# Designing a minibinder for a PCC domain-containing protein from Sphingomonadaceae

Target sequence: MSAILLKLQPNQDVTEALETAVRDAGMERARIVAAVGSLVEAVVQSPKGLEVVPGPAIEVAALTGEVCANGCSRLHGYMIRQDTGVVHGDLVRGRNAVGVTFELLLTSMDGAR

Starting binder sequence: QFELSEAQLQILALLLFRLLDDEISDRADERFRKLLDRNSTKPEVADEIAAAFKKAFDEDDPKDFFKQRKVFRFDVDGGEFTITIINQ

Predicted starting complex, target first:
């Protein structure tokens, strides 16, 4: 079983950075085990529509889903805002930049061929 | 054949986050403490992995692990478990 312990840099998009890390590790797909971090601003999609959670410090309470090296990832985030409670939905690619810190543990879904 | 449980993986992840990054928010720290309390009775594999990371951190600067893409390898119950450290 193979895992990636990953630290993202400020201003990287979470989805794109995760896909790069999975690809660079030689994996095709990985599952998010745990994540801690913050976003500058969060933009999510749900059946209710597009929702923008304005920053400057959006804590991510949970991030789940599968990271695909080929760019077909679907990630679901649960956001905590200082004054409005919990918002959740699918992360919109390119719209969810890391704030100060963001760390994850991923496990390979197919660690052997 | 070796496999860590989901709870063991989550405990390991939170231990590693605490060891590698002092800037984890108070909310993340509280989740970490709750998971540790809930799962403290399943020590053996998580303890071995944590001790190996603690030893490595005592011998080397943890920031160098990210620069070098450090790989940790564990033999757990005759299976291999690897952790690759990546700084994006």
């Amino acid at each position: 079983m193979s895992a990636i312990l990953l630290k993202l840099q400020p201003n990287q998009d979470v989805t794109e950075a995760l896909e790069t890390a999975v690809r660079d590790a030689g994996m095709e797909r990985a599952r998010i085990v745990a994540a801690v971090g913050s976003l500058v601003e969060a933009v999510v999609q749900s059946p209710k529509g597009l929702e923008v959670v304005p920053g400057p410090a959006i804590e991510v309470a949970a991030l789940t889903g599968e990271v695909c090296a080929n760019g077909c990832s679907r990630l679901h985030g649960y956001m905590i805002r200082q004054d409005t409670g919990v918002v959740h939905g699918d992360l919109v690619r390119g719209r969810n930049a890391v704030g100060v810190t963001f760390e994850l543990l991923l496990t390979s879904m197919d660690g052997a061929r | 054949q070796f496999e860590l449980s989901e709870a063991q993986l989550q405990i390991l992840a939170l231990l590693l986050f605490r060891l590698l990054d002092d800037e984890i928010s108070d909310r993340a720290d509280e989740r970490f403490r709750k998971l540790l309390d809930r799962n403290s009775t399943k020590p053996e594999v998580a303890d071995e992995i944590a001790a190996a990371f603690k030893k490595a951190f005592d011998e080397d600067d943890p920031k160098d692990f990210f620069k070098q893409r450090k790989v940790f390898r564990f033999d757990v119950d005759g299976g291999e478990f690897t952790i690759t450290i990546i700084n994006q």

All structures and binding effects here are computed rather than measured, and they may be mistaken.

## Step 1: S25V and F81Y

The starting design, our first incumbent, receives S25V and F81Y. Binder loop residue S25 has no lasting target contact, while F81, on the second strand, rests against target M1 and A3. The predicted outcome is a decline in binding, with no reliable pose. A hydroxyl may suit that nonpolar patch poorly, but the two substitutions cannot be separated.

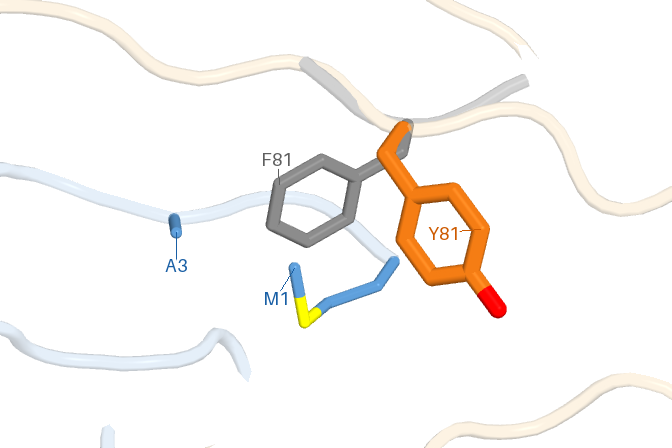
F81Y beside target M1 and A3, with the old side chain gray, the new one orange and target residues blue. Dashes in these pictures mark polar contacts in a single prediction; the text goes by what most predictions agree on, which may be fewer bonds.

## Step 2: D61A

The D61A variant alters a binder loop residue that makes no regular contact with the target. It is predicted to be a far weaker binder and cannot be placed with confidence. Contacts do not explain this, though the aspartate may support the binder's own fold.

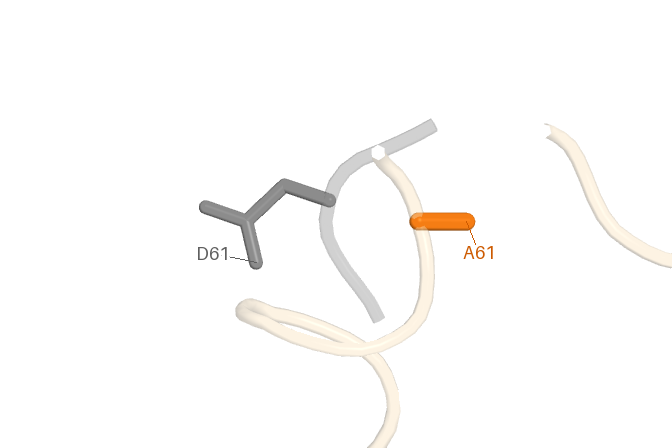
D61A overlaid on the incumbent's pose, with no target residue near enough to draw.

## Step 3: L35Y

L35, on the binder's second helix, does not engage the target. Judged against the incumbent, L35Y confers diminished predicted binding. No dependable pose emerges, and there is no lost contact at this position to account for the decline.

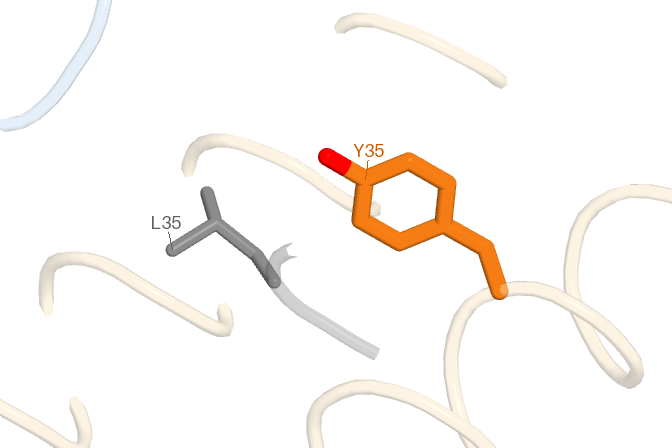
L35Y overlaid on the incumbent's pose, with no target residue in range.

## Step 4: R31M

R31M replaces a second-helix arginine that hydrogen-bonds to the backbone of target A61. The computed outcome is a decline, and the pose becomes uncertain. Methionine keeps a long, flexible side chain but cannot donate that hydrogen bond, which is a plausible cause.

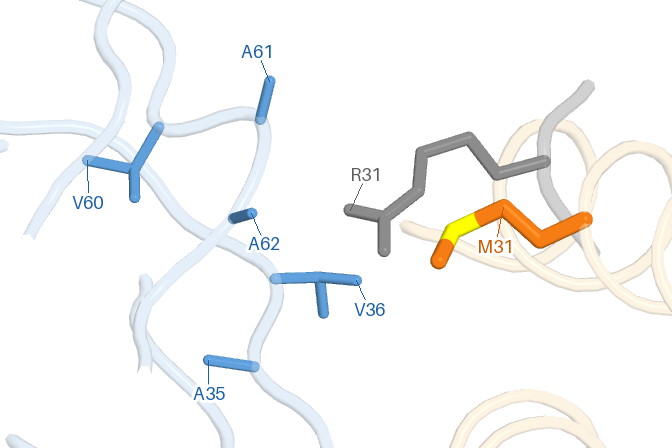
R31M near target A35, V36, V60, A61 and A62.

## Step 5: F17R and R27E

This variant combines F17R and R27E. Binder F17, on the first helix, nestles among target L5, A34, A35, V36, E103 and L104, and binder R27 forms a salt bridge with target E59. The variant is predicted to bind far more weakly, without a credible pose. Either substitution could be responsible: one puts a charge into a largely nonpolar site, and the other sets an acid opposite an acid.

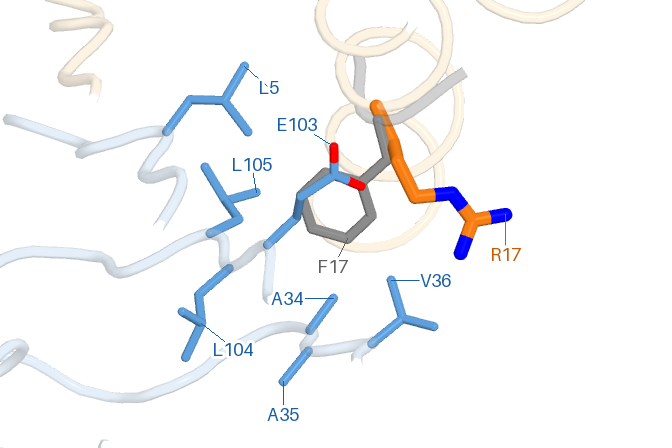
F17R among target L5, A34, A35, V36, E103, L104 and L105.

## Step 6: L14Y

L14, on the binder's first helix, only grazes target V36. Against the incumbent, L14Y confers improved predicted binding. The tyrosine brushes target A34 as well as V36. Elsewhere, binder I86 gains contact with target A21, while binder D21 stops pressing against target E103. The larger ring may cover the nonpolar surface better, though the direct contact is light. L14Y is carried forward in the new incumbent.

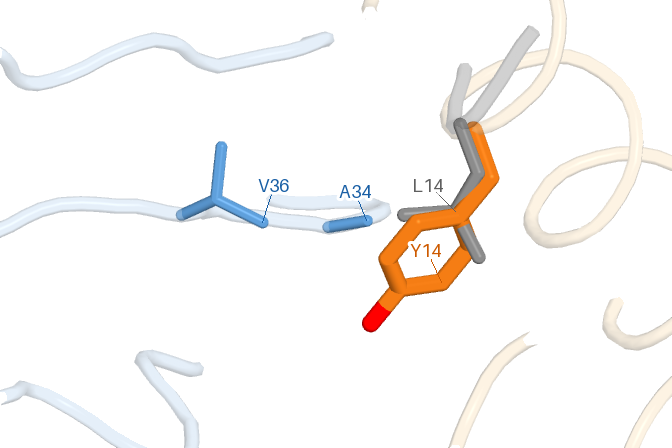
L14Y beside target A34 and V36.

## Step 7: Y14F and F81L

Y14F and F81L alter the binder tyrosine that skims target A34 and V36 and the phenylalanine that lies against target M1 and A3. The predicted outcome is a steep decline, with no trustworthy pose. A smaller side chain at 81 might loosen the strand's hold, but this pair alone cannot show which substitution matters.

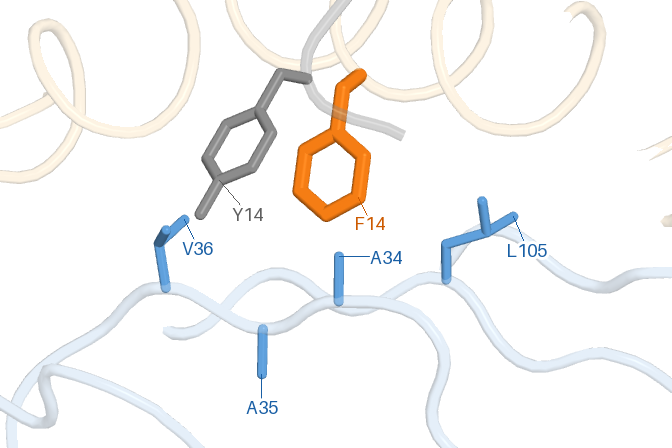
Y14F near target A34, A35, V36 and L105.

## Step 8: Q10L

The Q10L variant changes a glutamine on the binder's first helix that lightly touches target V33. It is predicted to be a far weaker binder, and its placement is unresolved. So faint a contact explains little, although glutamine can make hydrogen bonds that leucine cannot.

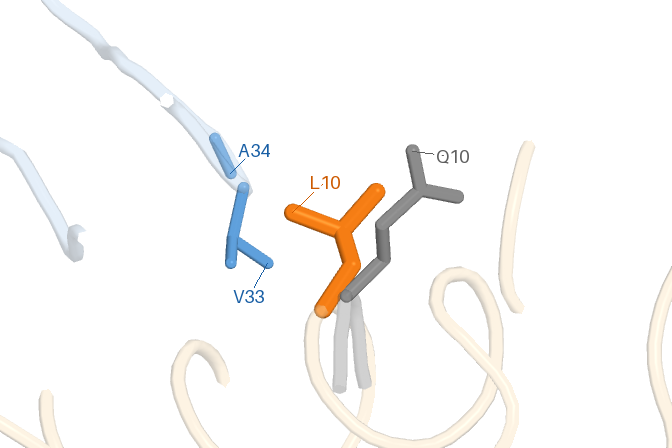
Q10L overlaid on the incumbent's pose, near target V33 and A34.

## Step 9: A13T

Binder A13 sits against target L105 on the contact face of the first helix. Judged against the incumbent, A13T confers greatly diminished predicted binding, and no convincing pose is found. Threonine is larger, polar and less comfortable in a helix, so it probably disturbs a close nonpolar fit.

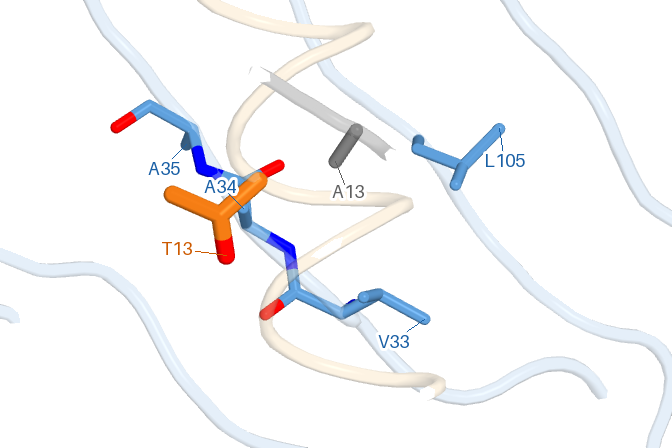
A13T overlaid on the incumbent's pose, near target V33, A34, A35 and L105.

## Step 10: R31F

R31F replaces a binder arginine that, in this incumbent, only skims target A61 and A62. The computed outcome is a large decline, with the pose left in doubt. Methionine and phenylalanine have now both fared poorly here, which suggests that arginine's charge or hydrogen bonding matters more than its light contacts imply.

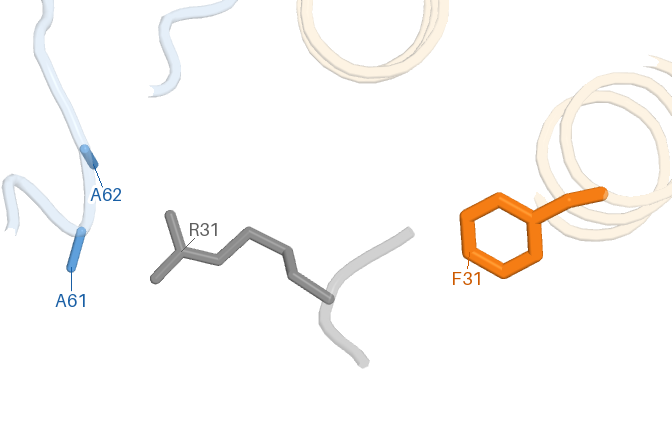
R31F overlaid on the incumbent's pose, near target A61 and A62.

## Step 11: Y14F

The Y14F variant removes just the hydroxyl from the binder ring that brushes target A34 and V36. Its predicted binding is about the same as the incumbent's. Phenylalanine makes the same light contacts, so the ring appears to be the useful part. This also points to F81L, alone or through the pairing, as the problem in step 7. The incumbent keeps Y14.

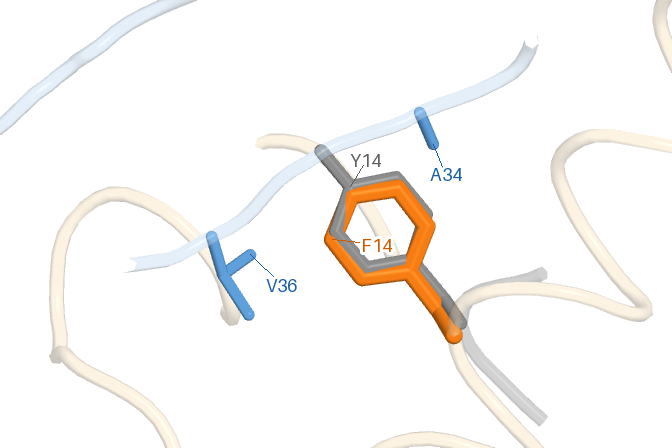
Y14F beside target A34 and V36.

## Step 12: F17R

Binder F17 still occupies the site lined by target L5, A34 to V36, E103 and L104. On its own, F17R confers sharply diminished predicted binding, with no settled pose. The loss therefore does not require R27E. Although target E103 offers a nearby negative charge, it probably cannot repay the cost of burying arginine and losing the aromatic ring.

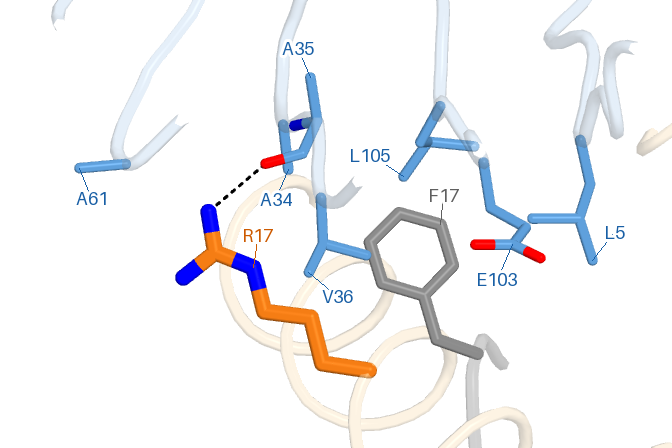
F17R among target L5, A34, A35, V36, A61, E103 and L105.

## Step 13: L35Y and F81L

L35Y and F81L are now made together. Binder L35 has no stable target contact, and F81 leans on target M1 and A3. The predicted outcome is a large improvement.

Neither new side chain holds onto the target, but the pose shifts. Binder F32 gains contact with target V36, F66 with target L5, and D21 with target E103. Binder L20 leaves target L5, and binder E80 and T82 lose their backbone hydrogen bonds to target M1. The binder's first strand now takes over from the second, with F72, F74 and V76 pairing with target L5, A3 and M1.

The substitutions probably act indirectly, by favoring this arrangement. Each appeared earlier in a variant that declined, so neither can take the credit alone. Both join L14Y in the new incumbent.

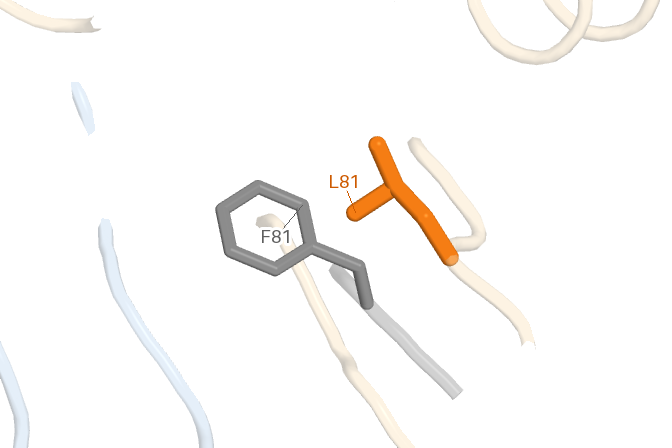
F81L with the earlier binder overlaid on the variant's pose, and no target residue near enough to draw.

## Step 14: I86K

The I86K variant alters a residue on the binder's second strand that now rests on target A25, in a helix. It is predicted to be a far weaker binder and has no well-defined pose. Lysine likely gives up a useful nonpolar contact, and it may also support the binder's strand less well than isoleucine does.

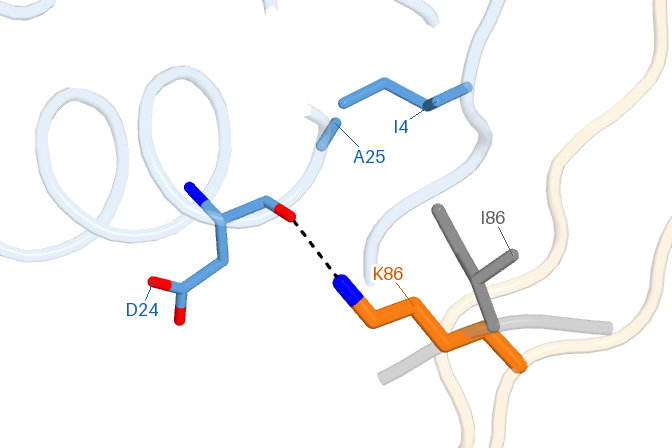
I86K near target I4, D24 and A25.

## Step 15: F72L

Binder F72 meets target L5 through both its backbone and its ring. Against the incumbent, F72L confers diminished predicted binding. The backbone hydrogen bonding survives, but the side-chain packing does not. Binder Q10 gains packing and a hydrogen bond with target V33, and Y14 gains contact with target V36. Meanwhile, binder L4, L9 and F17 lose target M1, V33 and A35, respectively. Leucine seems too small to fill the ring's place.

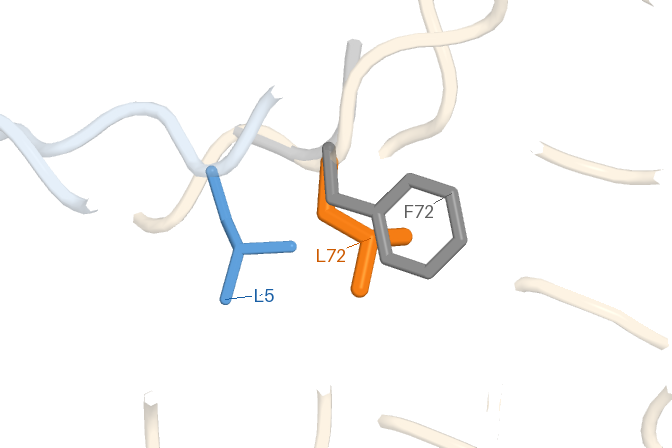
F72L beside target L5.

## Step 16: F17R and T84I

F17R is paired with T84I. Binder F17 retains its site among target L5, A34 to V36, E103 and L104, while second-strand T84 now lies clear of the target. The computed outcome is a severe decline, without a reliable pose. Step 12 makes F17R the likely cause, and the effect of T84I remains unknown.

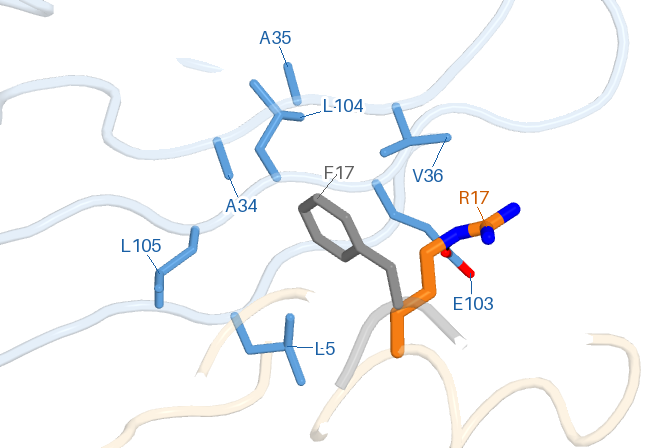
F17R surrounded by target L5, A34, A35, V36, E103, L104 and L105.

## Step 17: D58E and F66W

This variant carries D58E and F66W. Binder loop residue D58 makes no persistent target contact, whereas F66, on the fourth helix, lies against target L5, L6, K7 and E103. The variant is predicted to bind far more weakly. Tryptophan touches the same residues and E58 stays off the target, but binder S25 loses its hydrogen bond to target E59. The bulkier ring may strain the fit, though these contacts hardly explain so large a loss and D58E could contribute.

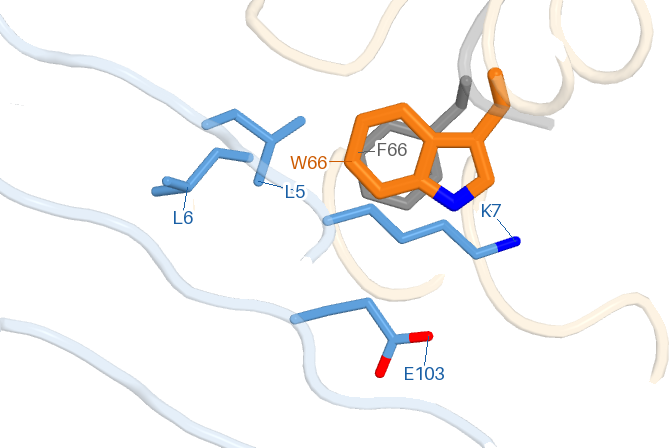
F66W beside target L5, L6, K7 and E103.

## Step 18: I85L and Q88N

Binder I85, on the second strand, and Q88, at the chain's end, both lack sustained target contacts in this pose. Judged against the incumbent, I85L with Q88N confers diminished predicted binding. The new residues also stay clear of the target, so contacts offer no explanation.

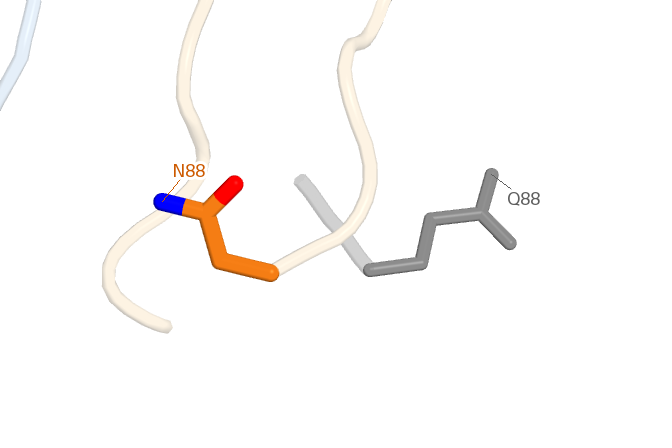
Q88N, with no target residue close enough to show.

## Step 19: R27M and F72M

R27M and F72M are made together. Binder R27 forms a salt bridge with target E59 and leans on target I80, while F72 contacts target L5 through backbone and ring. The predicted outcome is a large decline.

M27 only grazes E59 and I80, and M72 keeps just the backbone pairing. Binder L9 gains target L105 and Q10 engages target V33, but binder L4 and F17 lose target M1 and A35. Much of this echoes F72L, and the missing salt bridge may add to the cost, although neither substitution is tested alone.

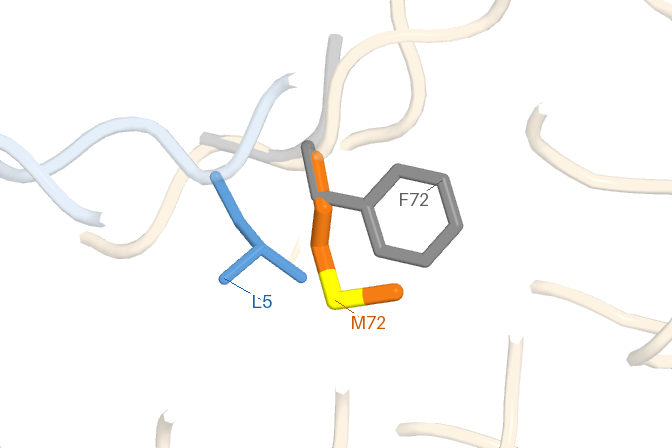
F72M beside target L5.

## The best design

The best design is the incumbent from step 13, carrying L14Y, L35Y and F81L. It is predicted to bind far better than the starting design, and its interface is modelled with confidence.

Final binder sequence: QFELSEAQLQILAYLLFRLLDDEISDRADERFRKYLDRNSTKPEVADEIAAAFKKAFDEDDPKDFFKQRKVFRFDVDGGELTITIINQ

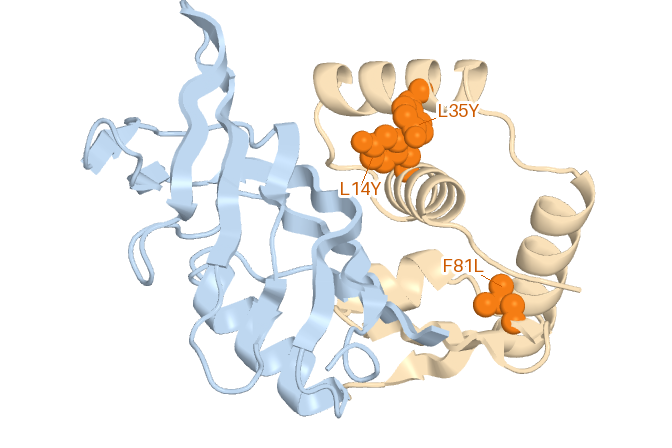
The final complex, with the target pale blue, the binder pale orange and the side chains that differ from the start shown as orange spheres.

## What this target wants from a binder

The predictions favor a binder that pairs a strand with target M1, A3 and L5 and covers the neighboring nonpolar surface. Binder F72, F74 and V76 supply that pairing. An aromatic ring is preferred at 72, since leucine and methionine keep the backbone bond but lose the packing against target L5. Binder F66 covers target L5 to K7, and I86 adds a nonpolar contact with target A25.

On the binder's first helix, the predictions favor phenylalanine at 17, among target L5, A34 to V36, E103 and L104. They also favor a small alanine at 13, against target L105, and either aromatic ring tested at 14, beside target A34.

Around this core, complementary charges appear useful. Binder R27 and R31 pair with target E59, and R31 also hydrogen-bonds to the backbone of target A61. Binder E6 and D21 pair with target R31 and K7, though neither is tested by substitution.

The predictions argue against a positive charge at binder positions 17 or 86, threonine at 13, leucine at 10 and nonpolar replacements for R31. Residues away from the interface also need care: losing D61 is costly in the model, while Y35 and L81 are favored together without either holding the target directly.